The target is a DUF2147 domain-containing protein from Mesorhizobium.

Target sequence: MAACIFALPAKADPTHWIGDTVALRIMERGIICSAGPISLSLDGDALKAKLTASGIELSGALKSNETLEMNGRKGARIYNFTGKREKDLLRGSWIDAGSGCGGTWRAKPDDQATKAN

Starting minibinder: VSNMTLPEFMERRVDKTKRRAEKLVKKGKMSEAEYRKILSKMADKLDETLEELLDQDMEKEYKAFKKLRDKLRKEAQ

Computed backbone of the complex, before any changes:
């Protein structure tokens, strides 16, 4: 009993999420908007993500009201991702101020990656 | 800027395109009919965006983009 009280607090392992981004075509400008797979880790309220095709990394937080925001930059790309968590779904929208592209995204738990964590 | 929603971001881009086209009309390098066609083309693209947002159950964004599309259609008349 006493040993359980004095044990180091177990930190919950990060959860891992996998999904996709989708680019919305709003204007005809000859610009090809990049979209593709995204992976995320949620460690407490800390969010980290990677756009796996480009290698661009995003970081941000999940708020107590289940909304989220992540940002990342690489070269001319300037990403802002926003969204919310609805149980086992993360979803929202994104913009890239550098290219002028934007769209939607969603992710679900990656139980294999979370287990290996 | 960093907390801009997707509809707000796209409205700014639409406005930038409109201002650019308006300048060309003012300089006589674009007709009023060509200007209205640009607005109509942007509205057509927003129709596609609205379908995608509806499919993804993005109600807030759908409503905002619908307002933008309707505004462009009215201005293109």
């Amino acid at each position: 009993m006493a040993a359980c009280i004095f044990a180091l607090p177990a930190k919950a392992d990060p959860t891992h999420w996998i999904g996709d981004t989708v680019a919305l075509r709003i204007m005809e400008r000859g610009i090809i908007c990049s979209a593709g797979p995204i992976s995320l880790s949620l460690d407490g309220d800390a969010l980290k993500a990677k756009l796996t095709a480009s290698g661009i990394e995003l970081s941000g937080a999940l708020k107590s009201n289940e909304t989220l925001e992540m940002n990342g930059r690489k070269g001319a790309r300037i990403y802002n991702f926003t969204g919310k968590r609805e149980k086992d779904l993360l979803r929202g929208s994104w913009i890239d101020a550098g290219s002028g592209c934007g769209g939607t995204w969603r992710a679900k738990p990656d139980d294999q990656a979370t287990k290996a964590n | 800027v960093s907390n801009m929603t997707l509809p707000e971001f796209m409205e700014r881009r639409v406005d930038k395109t409109k201002r650019r086209a308006e300048k060309l009309v003012k300089k006589g390098k674009m007709s009023e009919a060509e200007y209205r066609k640009i607005l109509s083309k942007m509205a057509d693209k927003l129709d596609e965006t609205l379908e995608e947002l509806l499919d993804q159950d993005m109600e807030k964004e759908y409503k905002a983009f619908k307002k933008l599309r309707d505004k462009l259609r009215k201005e293109a008349q």

Every structure and binding outcome here is computed, and none is measured.

## Step 1

Q: Binder F9, in helix 1, rests on target I95, A97 and G100, and the backbone of loop residue D57 hydrogen-bonds to target R91. What does F9K+D57A do?

A: Predicted affinity decreases sharply, and the starting design remains the parent, the best so far. The variant cannot be placed reliably. Trading a ring for a charge on a nonpolar patch may contribute.

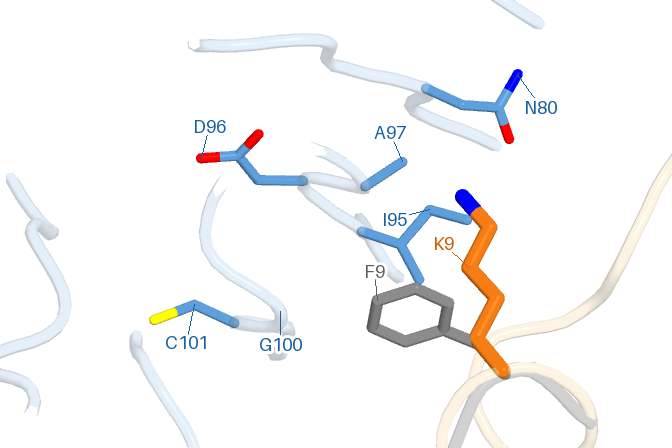
F9K near target I95, A97 and G100, overlaid on the parent's pose, with the old side chain gray, the new one orange and target residues blue. Here and below, any dashes link polar atoms that lie close in one sampled model; a bond that most other predictions lack is treated as absent in the text.

## Step 2

Q: In helix 2, K45 touches target I26 and T49 touches target L24. How does K45I+T49N fare?

A: It is predicted to bind far more tightly and becomes the parent. I45 lies against target R25, I26 and M27, while N49 touches L24 and hydrogen-bonds to the R25 backbone. Both probably suit this loop's mix of nonpolar side chains and exposed backbone. Binder R13 also gains a salt bridge to target E28.

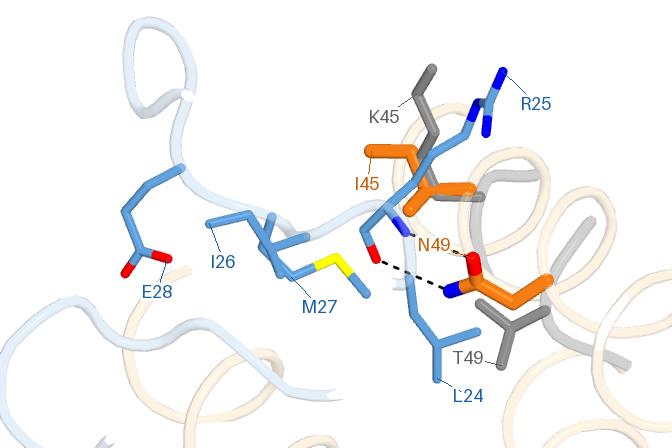
K45I+T49N beside target L24 through E28.

## Step 3

Q: T17 grazes target M27, and M42 sits against it. What follows from T17M+M42V?

A: The modelled interface deteriorates. V42 still reaches M27, but M17 finds no lasting partner and binder L46 loses M27. Looser packing around that methionine may be responsible.

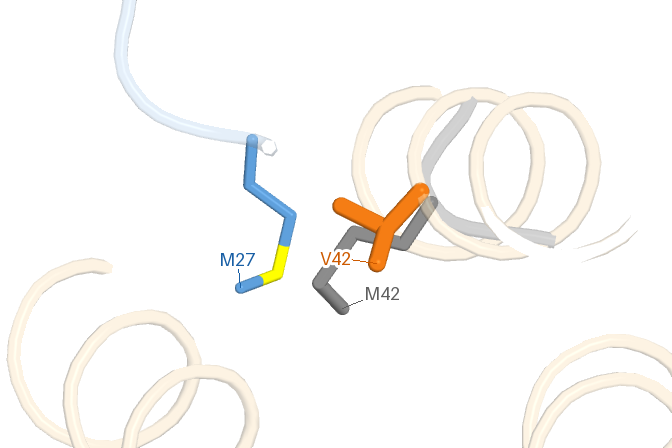
M42V beside target M27.

## Step 4

Q: L54, in helix 2, has no lasting contact with the target. Does L54K matter?

A: Predicted affinity increases, and the replacement is carried forward. K54 makes no lasting contact either, and a few contacts elsewhere disappear, so the contacts do not explain the gain.

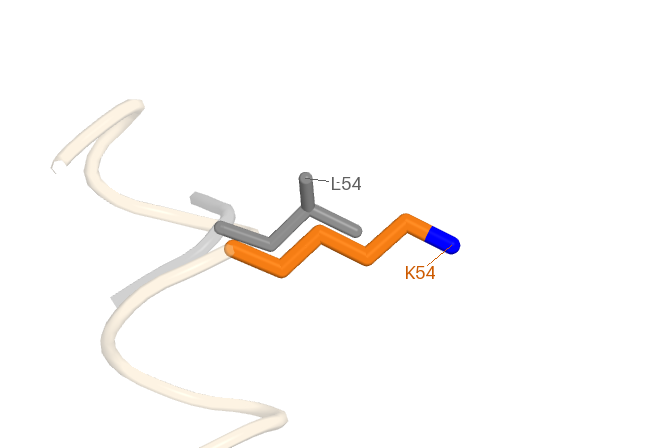
L54K, with no target residue near enough to draw.

## Step 5

Q: R13 pairs with target E28 and touches G100, while E52 lies against target V22 and L24. What about R13T+E52M?

A: The pair is expected to hurt badly. M52 keeps those neighbors and adds target T104, but the short T13 touches only M27. Losing the reach to E28 and G100 may contribute.

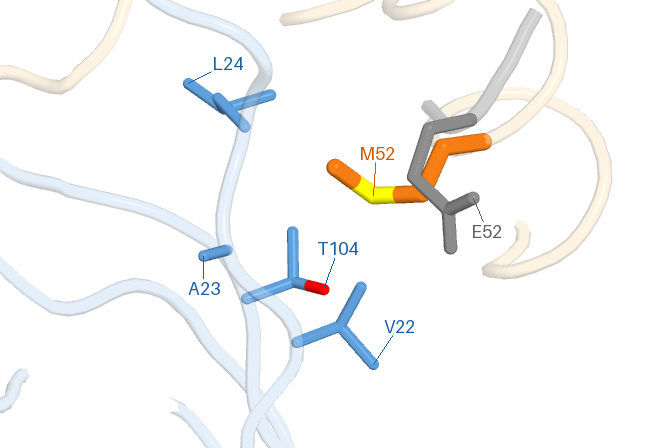
E52M with target V22, L24 and T104.

## Step 6

Q: R13 meets target E28 and G100, and loop residue M58 covers target G92 and T104. How does R13K+M58L compare?

A: Predicted affinity is about level, so the parent stays. K13 keeps the salt bridge and hydrogen-bonds to the G100 backbone, and L58 covers target R91, G92 and T104. Each apparently preserves enough of the old chemistry.

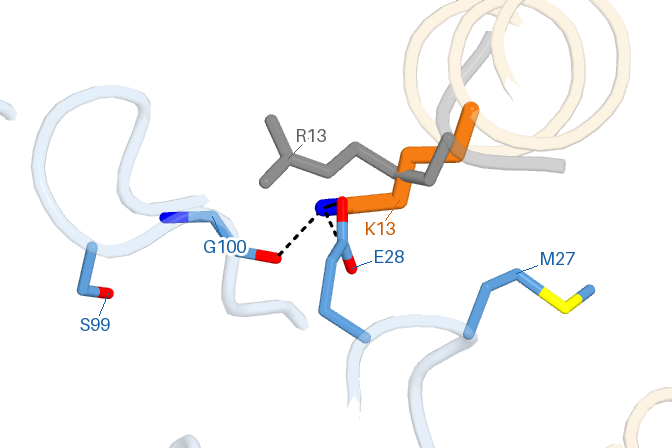
R13K near target E28 and G100.

## Step 7

Q: E48 forms a salt bridge with target R25, and L53 brushes target L24 and T104. What does E48I+L53Q bring?

A: The variant is predicted to bind far more weakly and has no dependable placement. Isoleucine cannot pair with arginine's charge, and glutamine puts a polar group near L24, so either could be costly.

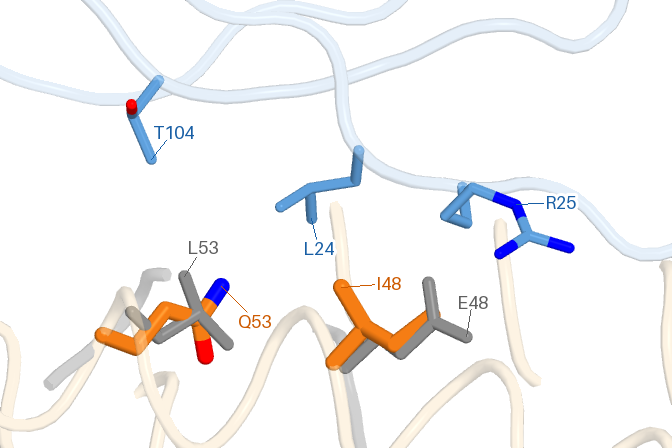
E48I+L53Q overlaid on the parent's pose, near target L24, R25 and T104.

## Step 8

Q: F9 rests on target I95, A97 and G100, and E52 on target V22 and L24. What is the effect of F9K+E52R?

A: Predicted affinity decreases steeply. K9 retains I95 and G100, while R52 leaves V22 and hydrogen-bonds to the backbone of target A23. Both bring positive charge to largely nonpolar surfaces, a plausible mismatch.

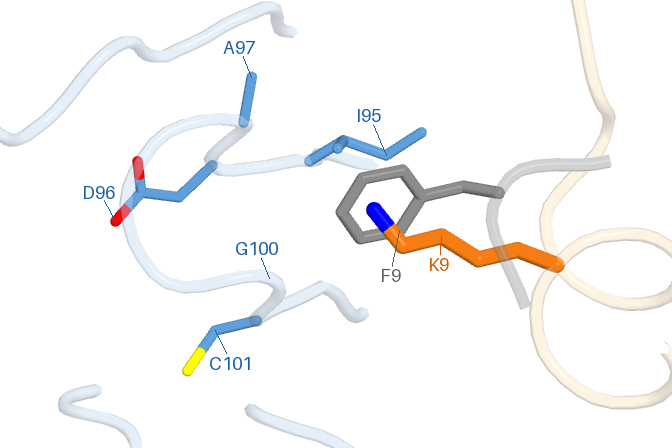
F9K beside target I95, A97 and G100.

## Step 9

Q: R13 pairs with target E28. Q56 hydrogen-bonds to target R106 and, through backbone, R91. What happens with R13E+Q56A?

A: Predicted binding hardly changes, and the parent stays. E13 touches target M27 and sits near the like-charged E28, while A56 keeps the R91 bond and touches T104. New contacts from binder M4 and F9 may compensate. The salt bridge is apparently not indispensable.

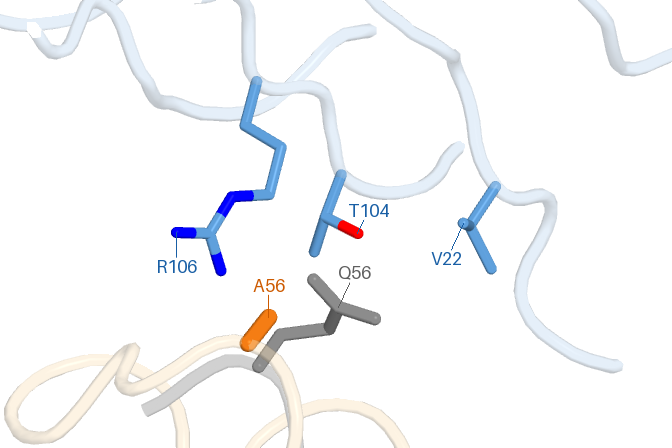
Q56A near target V22, T104 and R106.

## Step 10

Q: S2, near the binder's N-terminus, skims target E69 and N80, and R13 meets target E28 and G100. Does S2A+R13K change anything?

A: The modelled interface is about as good as before, so neither replacement is kept. A2 has no lasting contact. K13 again engages E28 and the G100 backbone, suggesting that lysine can stand in for arginine.

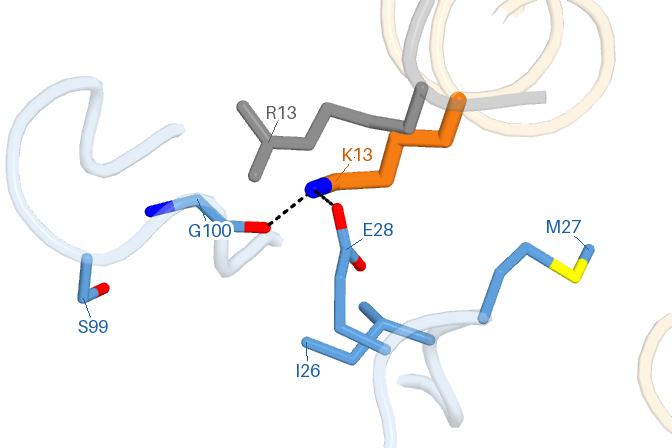
R13K with target I26, E28 and G100.

## Step 11

Q: M4 grazes target N80 and I95, and I45 fits against target R25 and M27. How does M4Y+I45W turn out?

A: It is expected to hurt greatly. Y4 remains peripheral, while W45 shifts to target I26 and M27. Binder E48 loses its salt bridge to R25 and L46 loses M27, so tryptophan may be too bulky here.

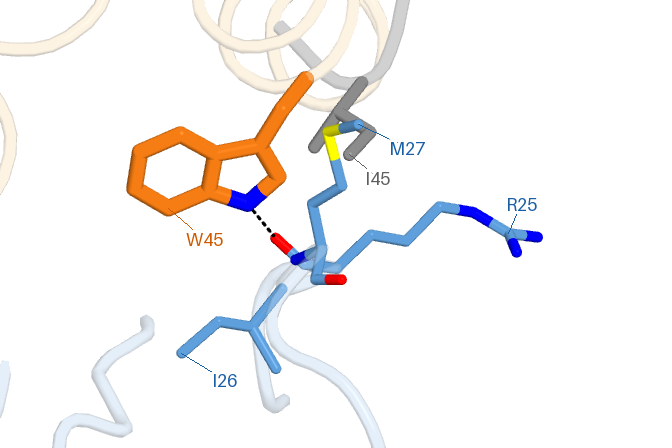
I45W beside target R25, I26 and M27.

## Step 12

Q: R13 pairs with target E28 and touches G100. What does R13F do alone?

A: The modelled interface deteriorates severely. F13 lies against target M27 and E28, with neither the salt bridge nor the G100 contact. Since glutamate was tolerated in step 9, the trouble may be a bulky nonpolar ring in a polar setting, beyond the lost positive charge.

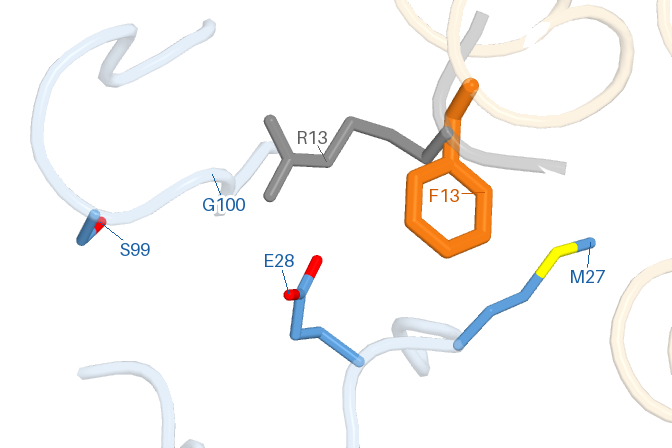
R13F near target M27, E28 and G100.

## Step 13

Q: R13 meets target E28 and G100, and E52 lies against target V22 and L24. What comes of R13M+E52P?

A: This variant is predicted to bind much more weakly. M13 touches only target M27, and P52 just brushes L24. Methionine offers E28 no polar partner, and proline may disturb helix 2.

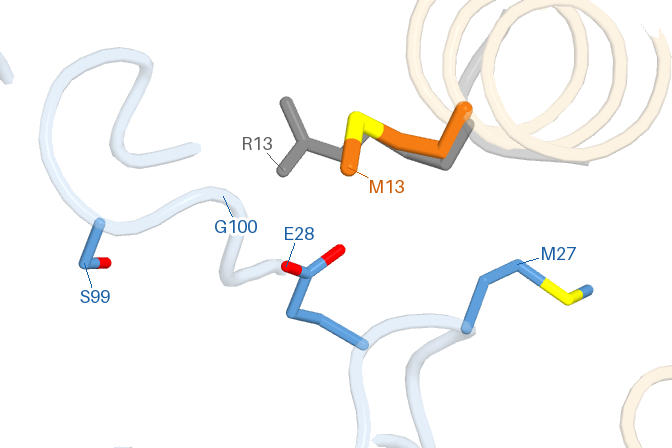
R13M near target M27, E28 and G100.

## Step 14

Q: E48 pairs with target R25, and M58 covers target G92 and T104. How does E48H+M58Y do?

A: Predicted affinity decreases. H48 holds R25 by a hydrogen bond instead of a salt bridge. Y58 hydrogen-bonds to the backbone of target G92 and W105, but binder Q56 loses its bond to R91. The new bonds may not repay those losses.

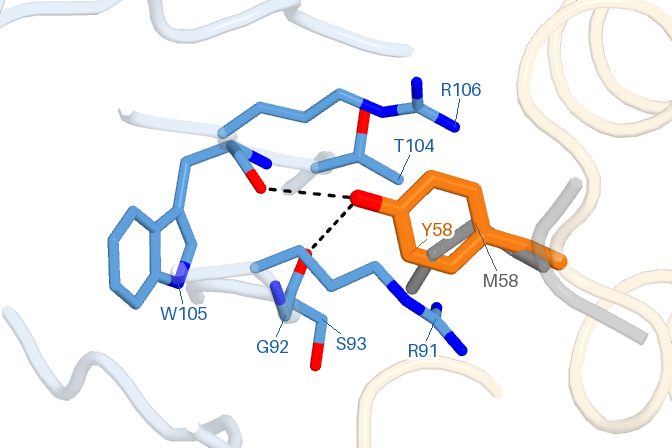
M58Y with target G92, T104 and W105.

## Step 15

Q: F9 rests on target I95, A97 and G100, while N49 touches target L24 and hydrogen-bonds to the R25 backbone. What about F9Y+N49A?

A: The pair is expected to hurt considerably. Y9 keeps I95 and G100, but A49 only skims target L24 and I26, and the binder's salt bridge to E28 disappears. Alanine's inability to bond to the loop is a plausible cause, though not an isolated one.

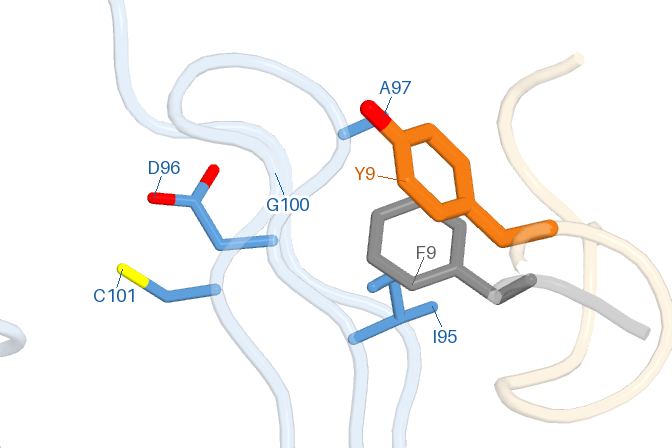
F9Y beside target I95, A97 and G100.

## Step 16

Q: L6 nestles among target L24, S93, G102 and G103, and N49 holds the backbone of target R25. What does L6K+N49H do?

A: Predicted affinity decreases drastically, and no trustworthy binding arrangement emerges. Lysine may bury a charge in a snug site, and histidine may not match asparagine's hydrogen-bond geometry.

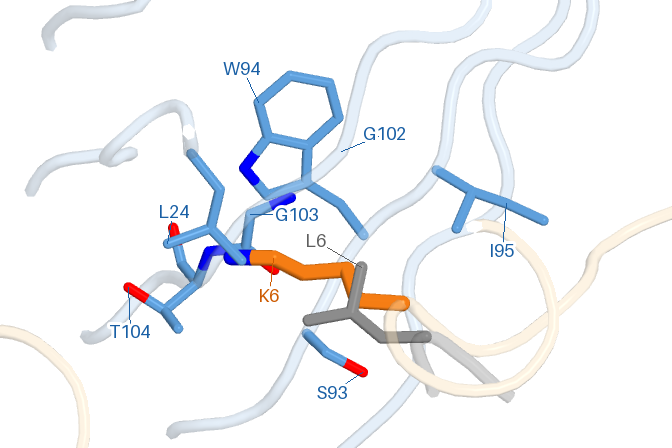
L6K overlaid on the parent's pose, near target L24, S93, G102 and G103.

## Step 17

Q: M10 lightly touches target R25 and M27, and R13 meets target E28 and G100. How does M10F+R13K fare?

A: It is predicted to bind more tightly, and both replacements are kept. F10 lies across target L24, R25 and I26. K13 touches I26, pairs with E28 and hydrogen-bonds to the G100 backbone. Earlier pairs containing R13K changed little, which hints at the ring's fuller packing, but M10F is never tested alone.

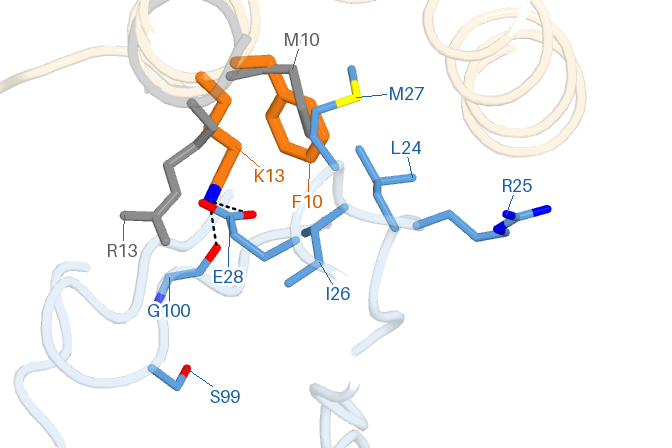
M10F+R13K with target L24 through E28 and G100.

## What this target wants

The best design carries M10F+R13K+K45I+T49N+L54K and is predicted to bind far more tightly than the start, with a confidently modelled interface.

Final sequence: VSNMTLPEFFERKVDKTKRRAEKLVKKGKMSEAEYRKILSKMADILDENLEELKDQDMEKEYKAFKKLRDKLRKEAQ

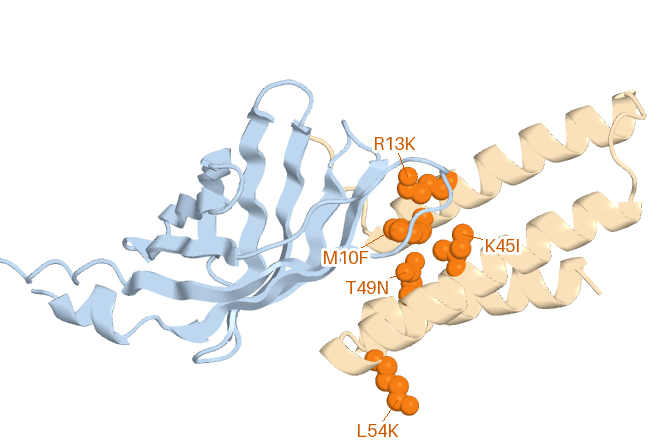
The final complex, with the target pale blue, the binder pale orange and side chains that differ from the start as orange spheres.

The predictions favor nonpolar cover for the target's L24–M27 loop and nearby strands: binder L6 by target L24, G102 and G103, F9 on I95 and G100, F10 along the loop, and M42, I45 and L46 around M27.

They also favor well-matched polar partners: binder N49 for the backbone of target R25, E48 for its charge, and lysine or arginine at 13 for target E28. Binder E52 lies on target V22 and L24, and residues 56–58 meet the strands at R91, G92 and T104, with some tolerance at 56 and 58. Lysine is preferred to leucine at 54, away from the interface.

The clearest thing to avoid is phenylalanine at binder position 13. Lysine at 6 or 9, threonine or methionine at 13, tryptophan at 45, and replacing E48, N49 or E52 also look unfavorable, though that evidence comes only from paired replacements.